# Shaping a minibinder against acylphosphatase

An arginine stands out at this site on acylphosphatase from Oceanobacillus iheyensis, just where a glycine-rich loop runs into a helix. An 88-residue minibinder faces it with two helices.

Target sequence: MRHIKVNVKGQVQGVGFRYFTQQAATENAIVGWVRNEDDGSVLIEAQGEDKNVDAFLNEVEKGPTKFARVQDMEVKELAEDTELTKFEVKY

Starting binder: GAGEQRRKLRIIRLLFLDLAQDIEHLRDKIGAGATKAEVANNVKTIRTIRAFIRAVTAGDPLAGAAVRRLRRLRRRFDRLDRRVRRLR

Predicted complex (target, then binder):
């Protein structure tokens, strides 16, 4: 089990990135959320099995299209003990 | 090819979801008393999504139902954008 917070920078807002992230999370049994930030970045909280988190992060880095360009992903490890139960797109 | 068309349709679906959600978010921010500065990124993002939908659909127009949905979302945004111009 890994619980992480990820700040994603690049061309990541307005390119379908949040809903792509939710699809990738669902496919990899990841719980958490994704949100656009006012500085143009995307913030993700994710929790799941170690291998599934790795697969999820690989999908996020690739992005949904050539127009979504991930330039940086800053990952912070968090303590397990979250009550997250699904993967939501938030405001 | 069929694979390329499926990828294009997936992209369009994701862009519609982003557009609808960002328009709803803008409405909520305006209702909560946001300033122009506080919604500027939200407005910019909506315009980016609209431009993207136009680019992806150029030369391969949307089916009738999808065209109608896009028109409804554009009208909702245009009304909100007029309100944004009046914010402090």

All structures and effects on binding described here come from a computer model, with nothing measured at the bench. Each mutant is compared with the template, the best design up to that point.

## 1. L15K and I49L

What happens when binder Leu15, against target Val15, becomes lysine, and binder Ile49, against target Gly14, becomes leucine?

The mutant ranks lower than the starting design, which remains the template. The model cannot place it reliably. Burying a charge beside valine may be costly, but the two changes are not separated.

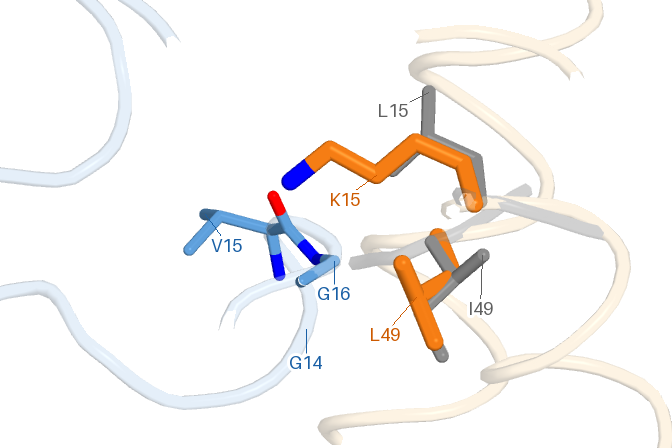
L15K and I49L overlaid on the template's pose, with old side chains gray, new ones orange and target Gly14, Val15 and Gly16 blue. Throughout, dashed lines are the polar contacts of just the one model drawn; the text goes by what most predictions agree on, which may be fewer bonds.

## 2. D18E

Asp18, on the binder's first helix, pairs with target Arg18 and hydrogen-bonds to the Gly16 backbone. What does a longer acid do?

Predicted affinity is far higher, and this mutant becomes the template. Glu18 keeps the salt bridge and bonds to the backbone of both target Val15 and Gly16. The extra carbon probably seats the carboxylate better among the loop's backbone NH groups, although hydrogen bonds elsewhere also shift.

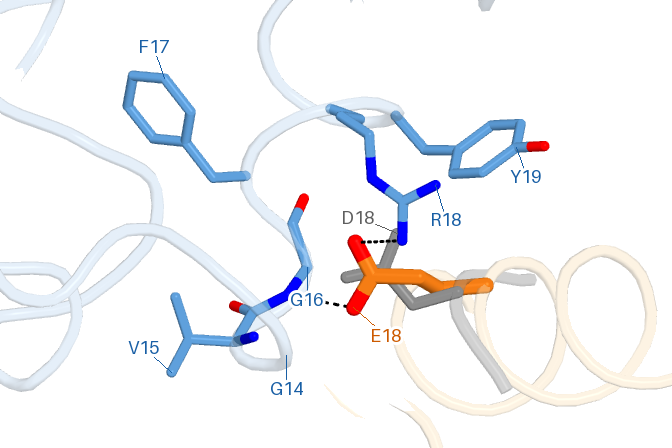
D18E beside the target stretch from Gly14 to Tyr19.

## 3. I11V and D22E

Binder Ile11 touches target Thr65, while binder Asp22 bonds to target Arg18 and Tyr91. What if the first is shortened and the second lengthened?

This mutant is predicted to bind far worse, and its position on the target is uncertain. Charge is unchanged, which suggests a problem of fit at either position or both.

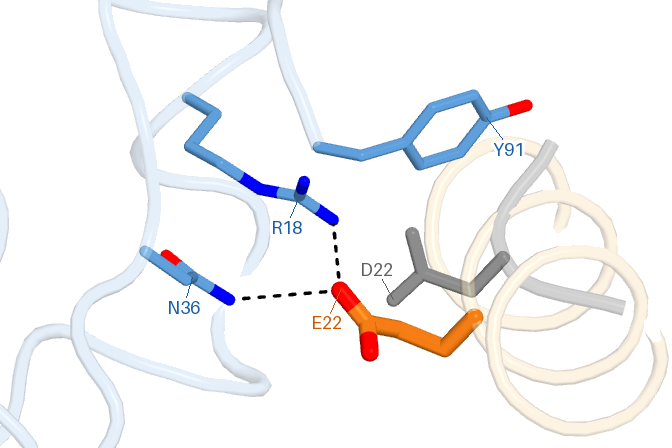
D22E with target Arg18, Asn36 and Tyr91.

## 4. L15F

How does phenylalanine compare with binder Leu15, which rests on target Val15?

It makes a much poorer predicted binder. The ring reaches target Gly16 and Phe67 as well, and binder Glu18 shifts its backbone bonds. The added bulk may crowd the loop, but the contacts alone do not explain the drop.

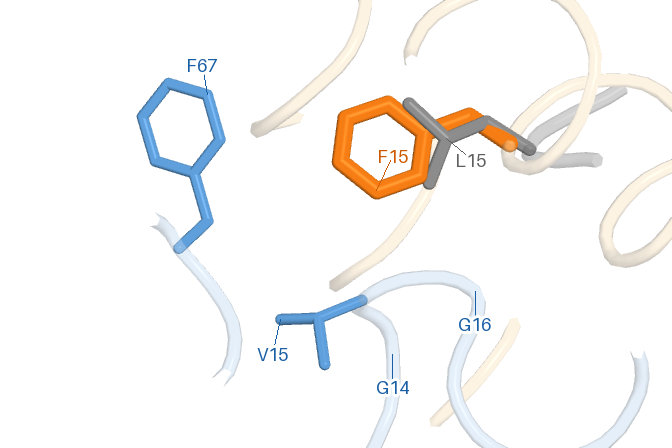
L15F with target Val15, Gly16 and Phe67.

## 5. Q21G and I49S

What follows from trimming binder Gln21 and Ile49, which lie against target Tyr19 and Gly14 respectively?

The ranking is about the same, and the template stays. Gly21 only grazes target Tyr91, while Ser49 still meets target Gly14. Neither original side chain seems essential, though new hydrogen bonds elsewhere may compensate.

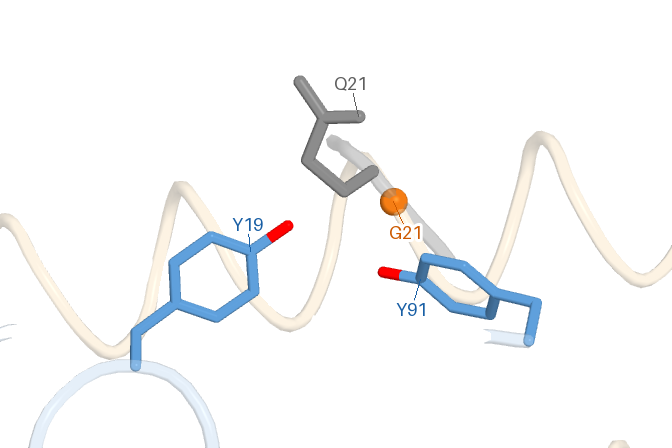
Q21G with target Tyr19 and Tyr91.

## 6. E18R and D22P

Binder Glu18 and Asp22 both form salt bridges with target Arg18. How do arginine and proline fare in their places?

By the model, the mutant is far less likely to bind, and no dependable pose emerges. Plausibly the new arginine repels the target's, while proline strains the binder's helix.

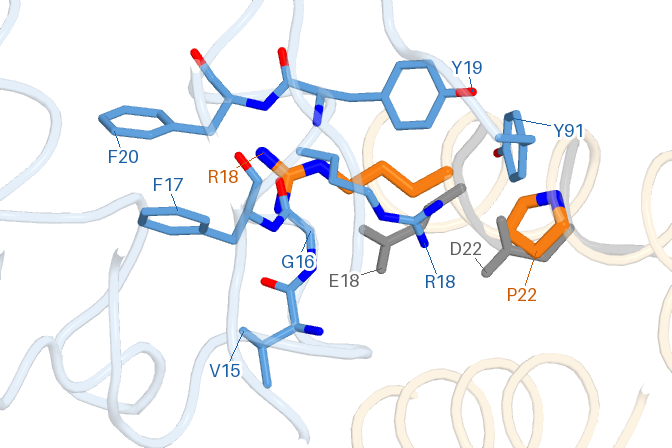
E18R and D22P overlaid on the template's pose, near target Gly16, Arg18 and Tyr91.

## 7. T48S

Thr48, on the binder's second helix, leans on target Gly14. What does removing its methyl group do?

Predicted affinity is lower. Ser48 gains a hydrogen bond to the Gly14 backbone, while binder Glu18 loses its bond to target Val15. Threonine's fuller shape may be worth more than the added polar contact.

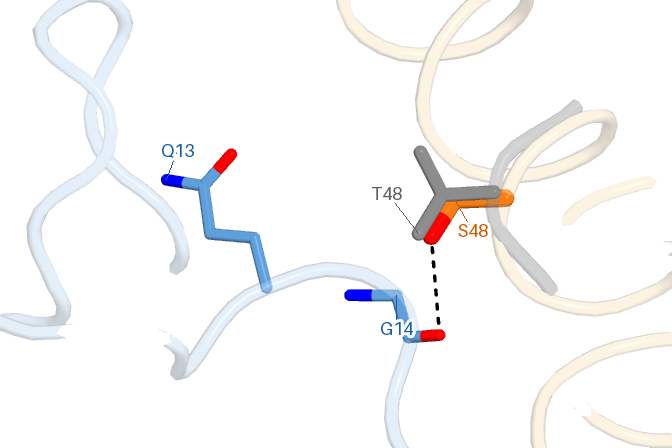
T48S with target Gln13 and Gly14.

## 8. E18W and I49E

What if binder Glu18, bonded to the target's loop, becomes tryptophan, and binder Ile49, beside target Gly14, becomes glutamate?

The mutant ranks far lower. Trp18 bonds to target Tyr91 and Glu49 pairs with target Arg18, but position 18's backbone bonds vanish, as does packing by binder Leu14, Leu15 and Leu17. An acid elsewhere apparently cannot replace one seated in the loop.

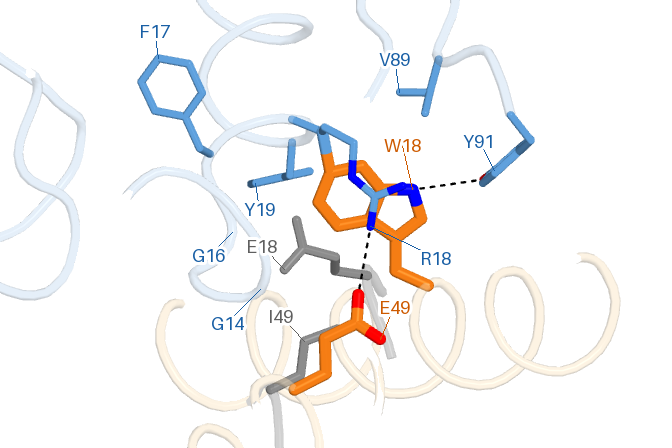
E18W and I49E with target Gly14, Arg18, Tyr19 and Tyr91.

## 9. L17F and E18R

Binder Leu17 touches target Tyr19, and binder Glu18 holds the loop. What comes of substituting phenylalanine and arginine?

The result is a far poorer predicted binder with no trustworthy pose. A positive side chain facing backbone NH groups and target Arg18 is the likelier cause, though Phe17 is not tested alone.

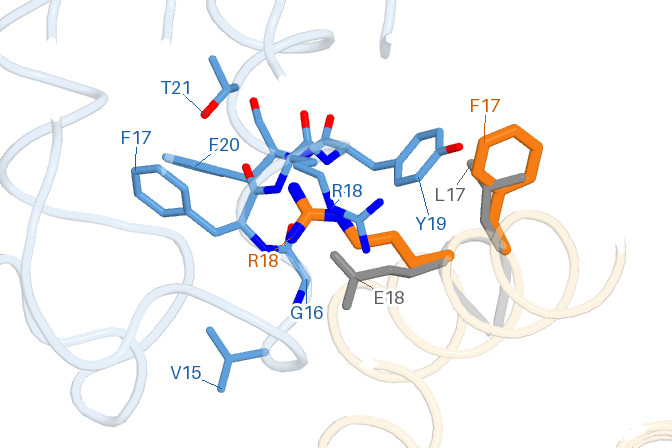
L17F and E18R overlaid on the template's pose, near target Gly16, Arg18 and Tyr19.

## 10. F52Y

Binder Phe52 sits against target Val15 and Phe67. What does adding a hydroxyl do?

The mutant is predicted to bind worse. Tyr52 keeps the same partners, so the contacts offer no explanation; perhaps a polar group suits this greasy patch poorly.

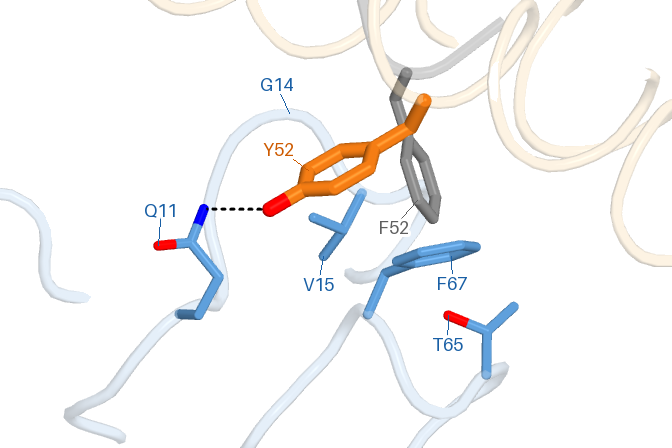
F52Y with target Val15, Thr65 and Phe67.

## 11. Q21M

How does methionine serve in place of binder Gln21, next to target Tyr19?

Predicted affinity hardly moves, and the change is not kept. Met21 lies against the same ring, suggesting that this contact needs no amide.

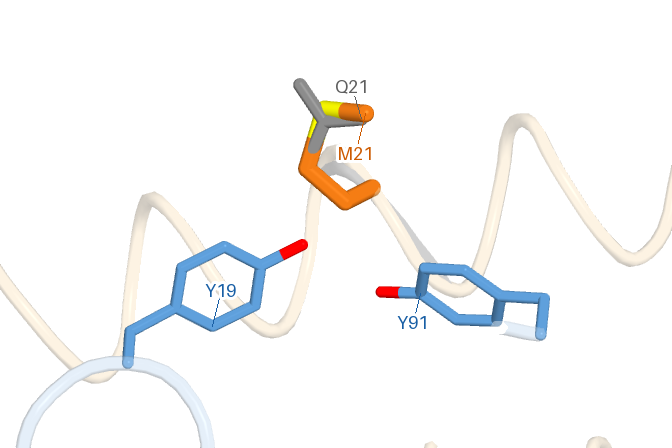
Q21M with target Tyr19 and Tyr91.

## 12. E18L

What if leucine replaces binder Glu18, which bonds to the target's loop backbone and Arg18?

This mutant ranks far lower, and the model finds no convincing placement. Leucine offers similar bulk without charge or side-chain hydrogen bonds, so this single change points to the carboxylate as what matters.

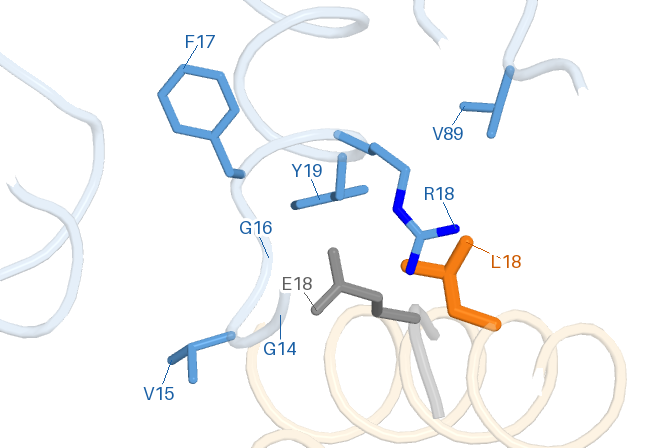
E18L with target Val15, Gly16, Arg18 and Tyr19.

## 13. Q21Y

Binder Gln21 rests against target Tyr19. What does a tyrosine do there?

It gives a roughly equal predicted binder, leaving the template unchanged. Tyr21 touches target Tyr19, Lys90 and Tyr91 and bonds to the Tyr91 backbone, while binder Asp22 loses its bond to that residue. Extra contacts here seem to add little.

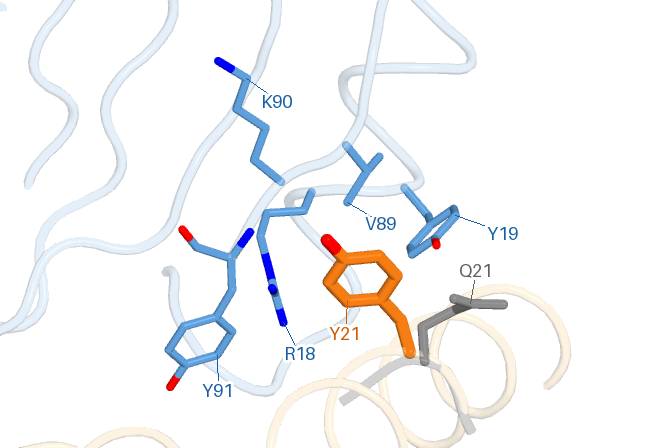
Q21Y with target Tyr19, Lys90 and Tyr91.

## 14. N41Y

Asn41, on the binder's second helix, hydrogen-bonds to target Gln13 and the Glu37 backbone and touches Asp38. How does tyrosine compare?

Predicted affinity is much lower, and the pose is unreliable. The ring is probably too large to reproduce the small amide's bonds.

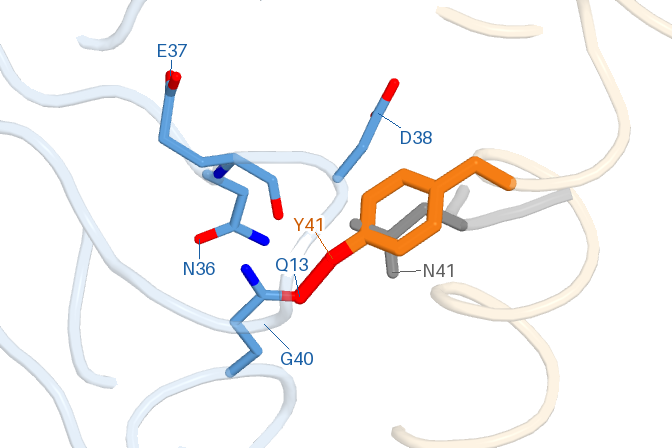
N41Y with target Gln13, Glu37 and Asp38.

## 15. L17V and N41E

What happens when binder Leu17, on target Tyr19, becomes valine, and binder Asn41, bonded to target Gln13 and Glu37, becomes glutamate?

The model finds binding far less likely. Val17 still reaches target Tyr19, but Glu41 loses the hydrogen bonds and sits against target Asp38. Lost bonds and repulsion between acids are plausible causes, though valine may contribute.

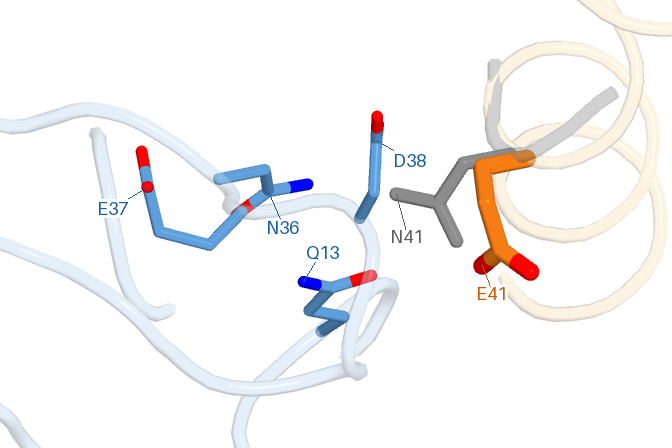
N41E with target Gln13, Glu37 and Asp38.

## 16. D22R

Binder Asp22 bonds to target Arg18 and Tyr91. What does reversing its charge do?

The mutant is predicted to bind much worse and cannot be placed with confidence. A salt bridge presumably gives way to repulsion between arginines.

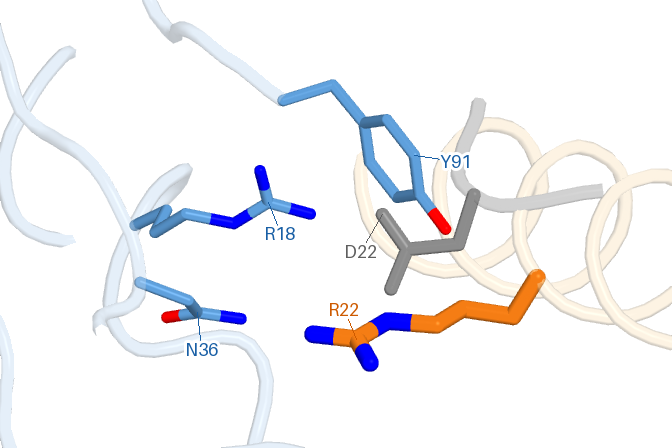
D22R with target Arg18, Asn36 and Tyr91.

## 17. D22A and I49V

What about shrinking both binder Asp22, paired with target Arg18, and binder Ile49, on target Gly14?

The pair ranks far lower, with no settled pose. Since position 49 accepts serine in mutant 5, the missing acid is the stronger suspect.

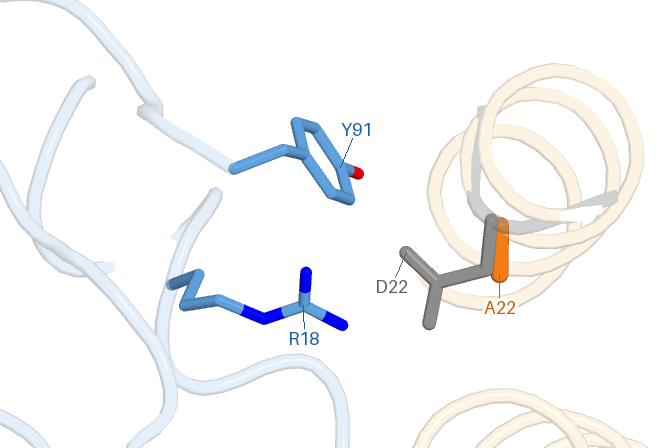
D22A overlaid on the template's pose, near target Arg18 and Tyr91.

## 18. L14W and F52V

Binder Leu14 lies on target Tyr19 and Phe20, and binder Phe52 on target Val15 and Phe67. What if the first grows and the second shrinks?

This is a better predicted binder, and it becomes the template. Trp14 keeps leucine's partners and adds target Gln23 and Pro64, while Val52 retains only target Phe67. Binder Glu18 now bonds to the target backbone from Gly16 to Arg18. The broad indole may cover its patch more fully, but neither change can be credited alone.

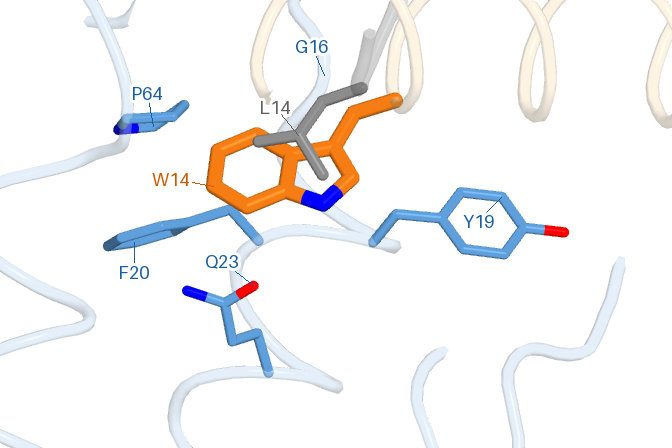
L14W with target Tyr19, Phe20, Gln23 and Pro64.

## 19. I49Y

How does tyrosine fare in place of binder Ile49, which touches target Gly14?

The mutant ranks about level with the template and is not carried forward. Tyr49 keeps that contact and hydrogen-bonds to target Arg18, while binder Gln21 loses its own bond to that arginine. The exchange may simply cancel out.

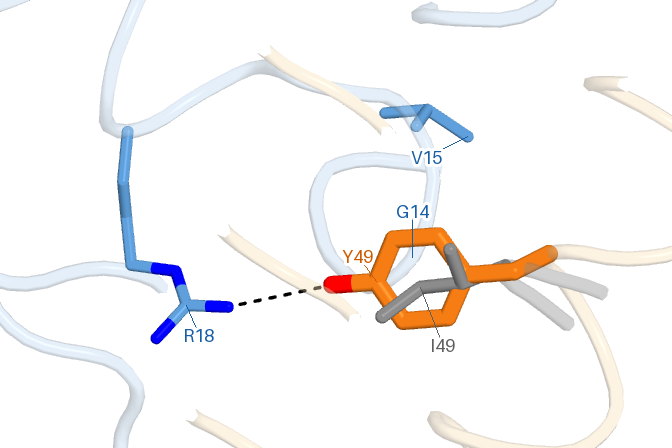
I49Y with target Gly14, Val15 and Arg18.

## What does this target want from a binder?

The best design is mutant 18, which carries D18E, L14W and F52V and ranks far higher than the start.

Final binder: GAGEQRRKLRIIRWLFLELAQDIEHLRDKIGAGATKAEVANNVKTIRTIRAVIRAVTAGDPLAGAAVRRLRRLRRRFDRLDRRVRRLR

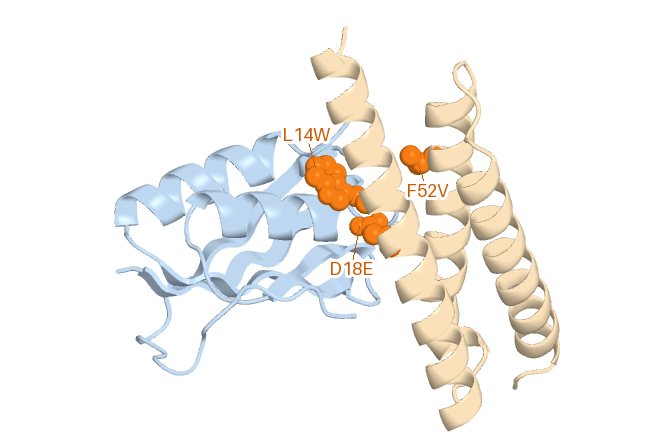
The final complex, with the target pale blue, the binder pale orange and side chains that differ from the start as orange spheres.

Above all, the predictions favor glutamate at binder position 18, long enough to reach the target's backbone around Gly16 while pairing with its Arg18. Binder Asp22 gives that arginine a second partner, and the small amide of binder Asn41 suits target Gln13 and the Glu37 backbone.

Around these polar anchors, the predictions favor well-fitted packing: leucine at binder position 15, threonine at 48, and tryptophan at 14 together with valine at 52. Positions 21 and 49 appear tolerant, and extra contacts there bring no predicted gain.

The model argues against removing or reversing either of the binder's two anchoring acids, and against phenylalanine at 15, tyrosine at 41 or 52, and probably an acid facing target Asp38.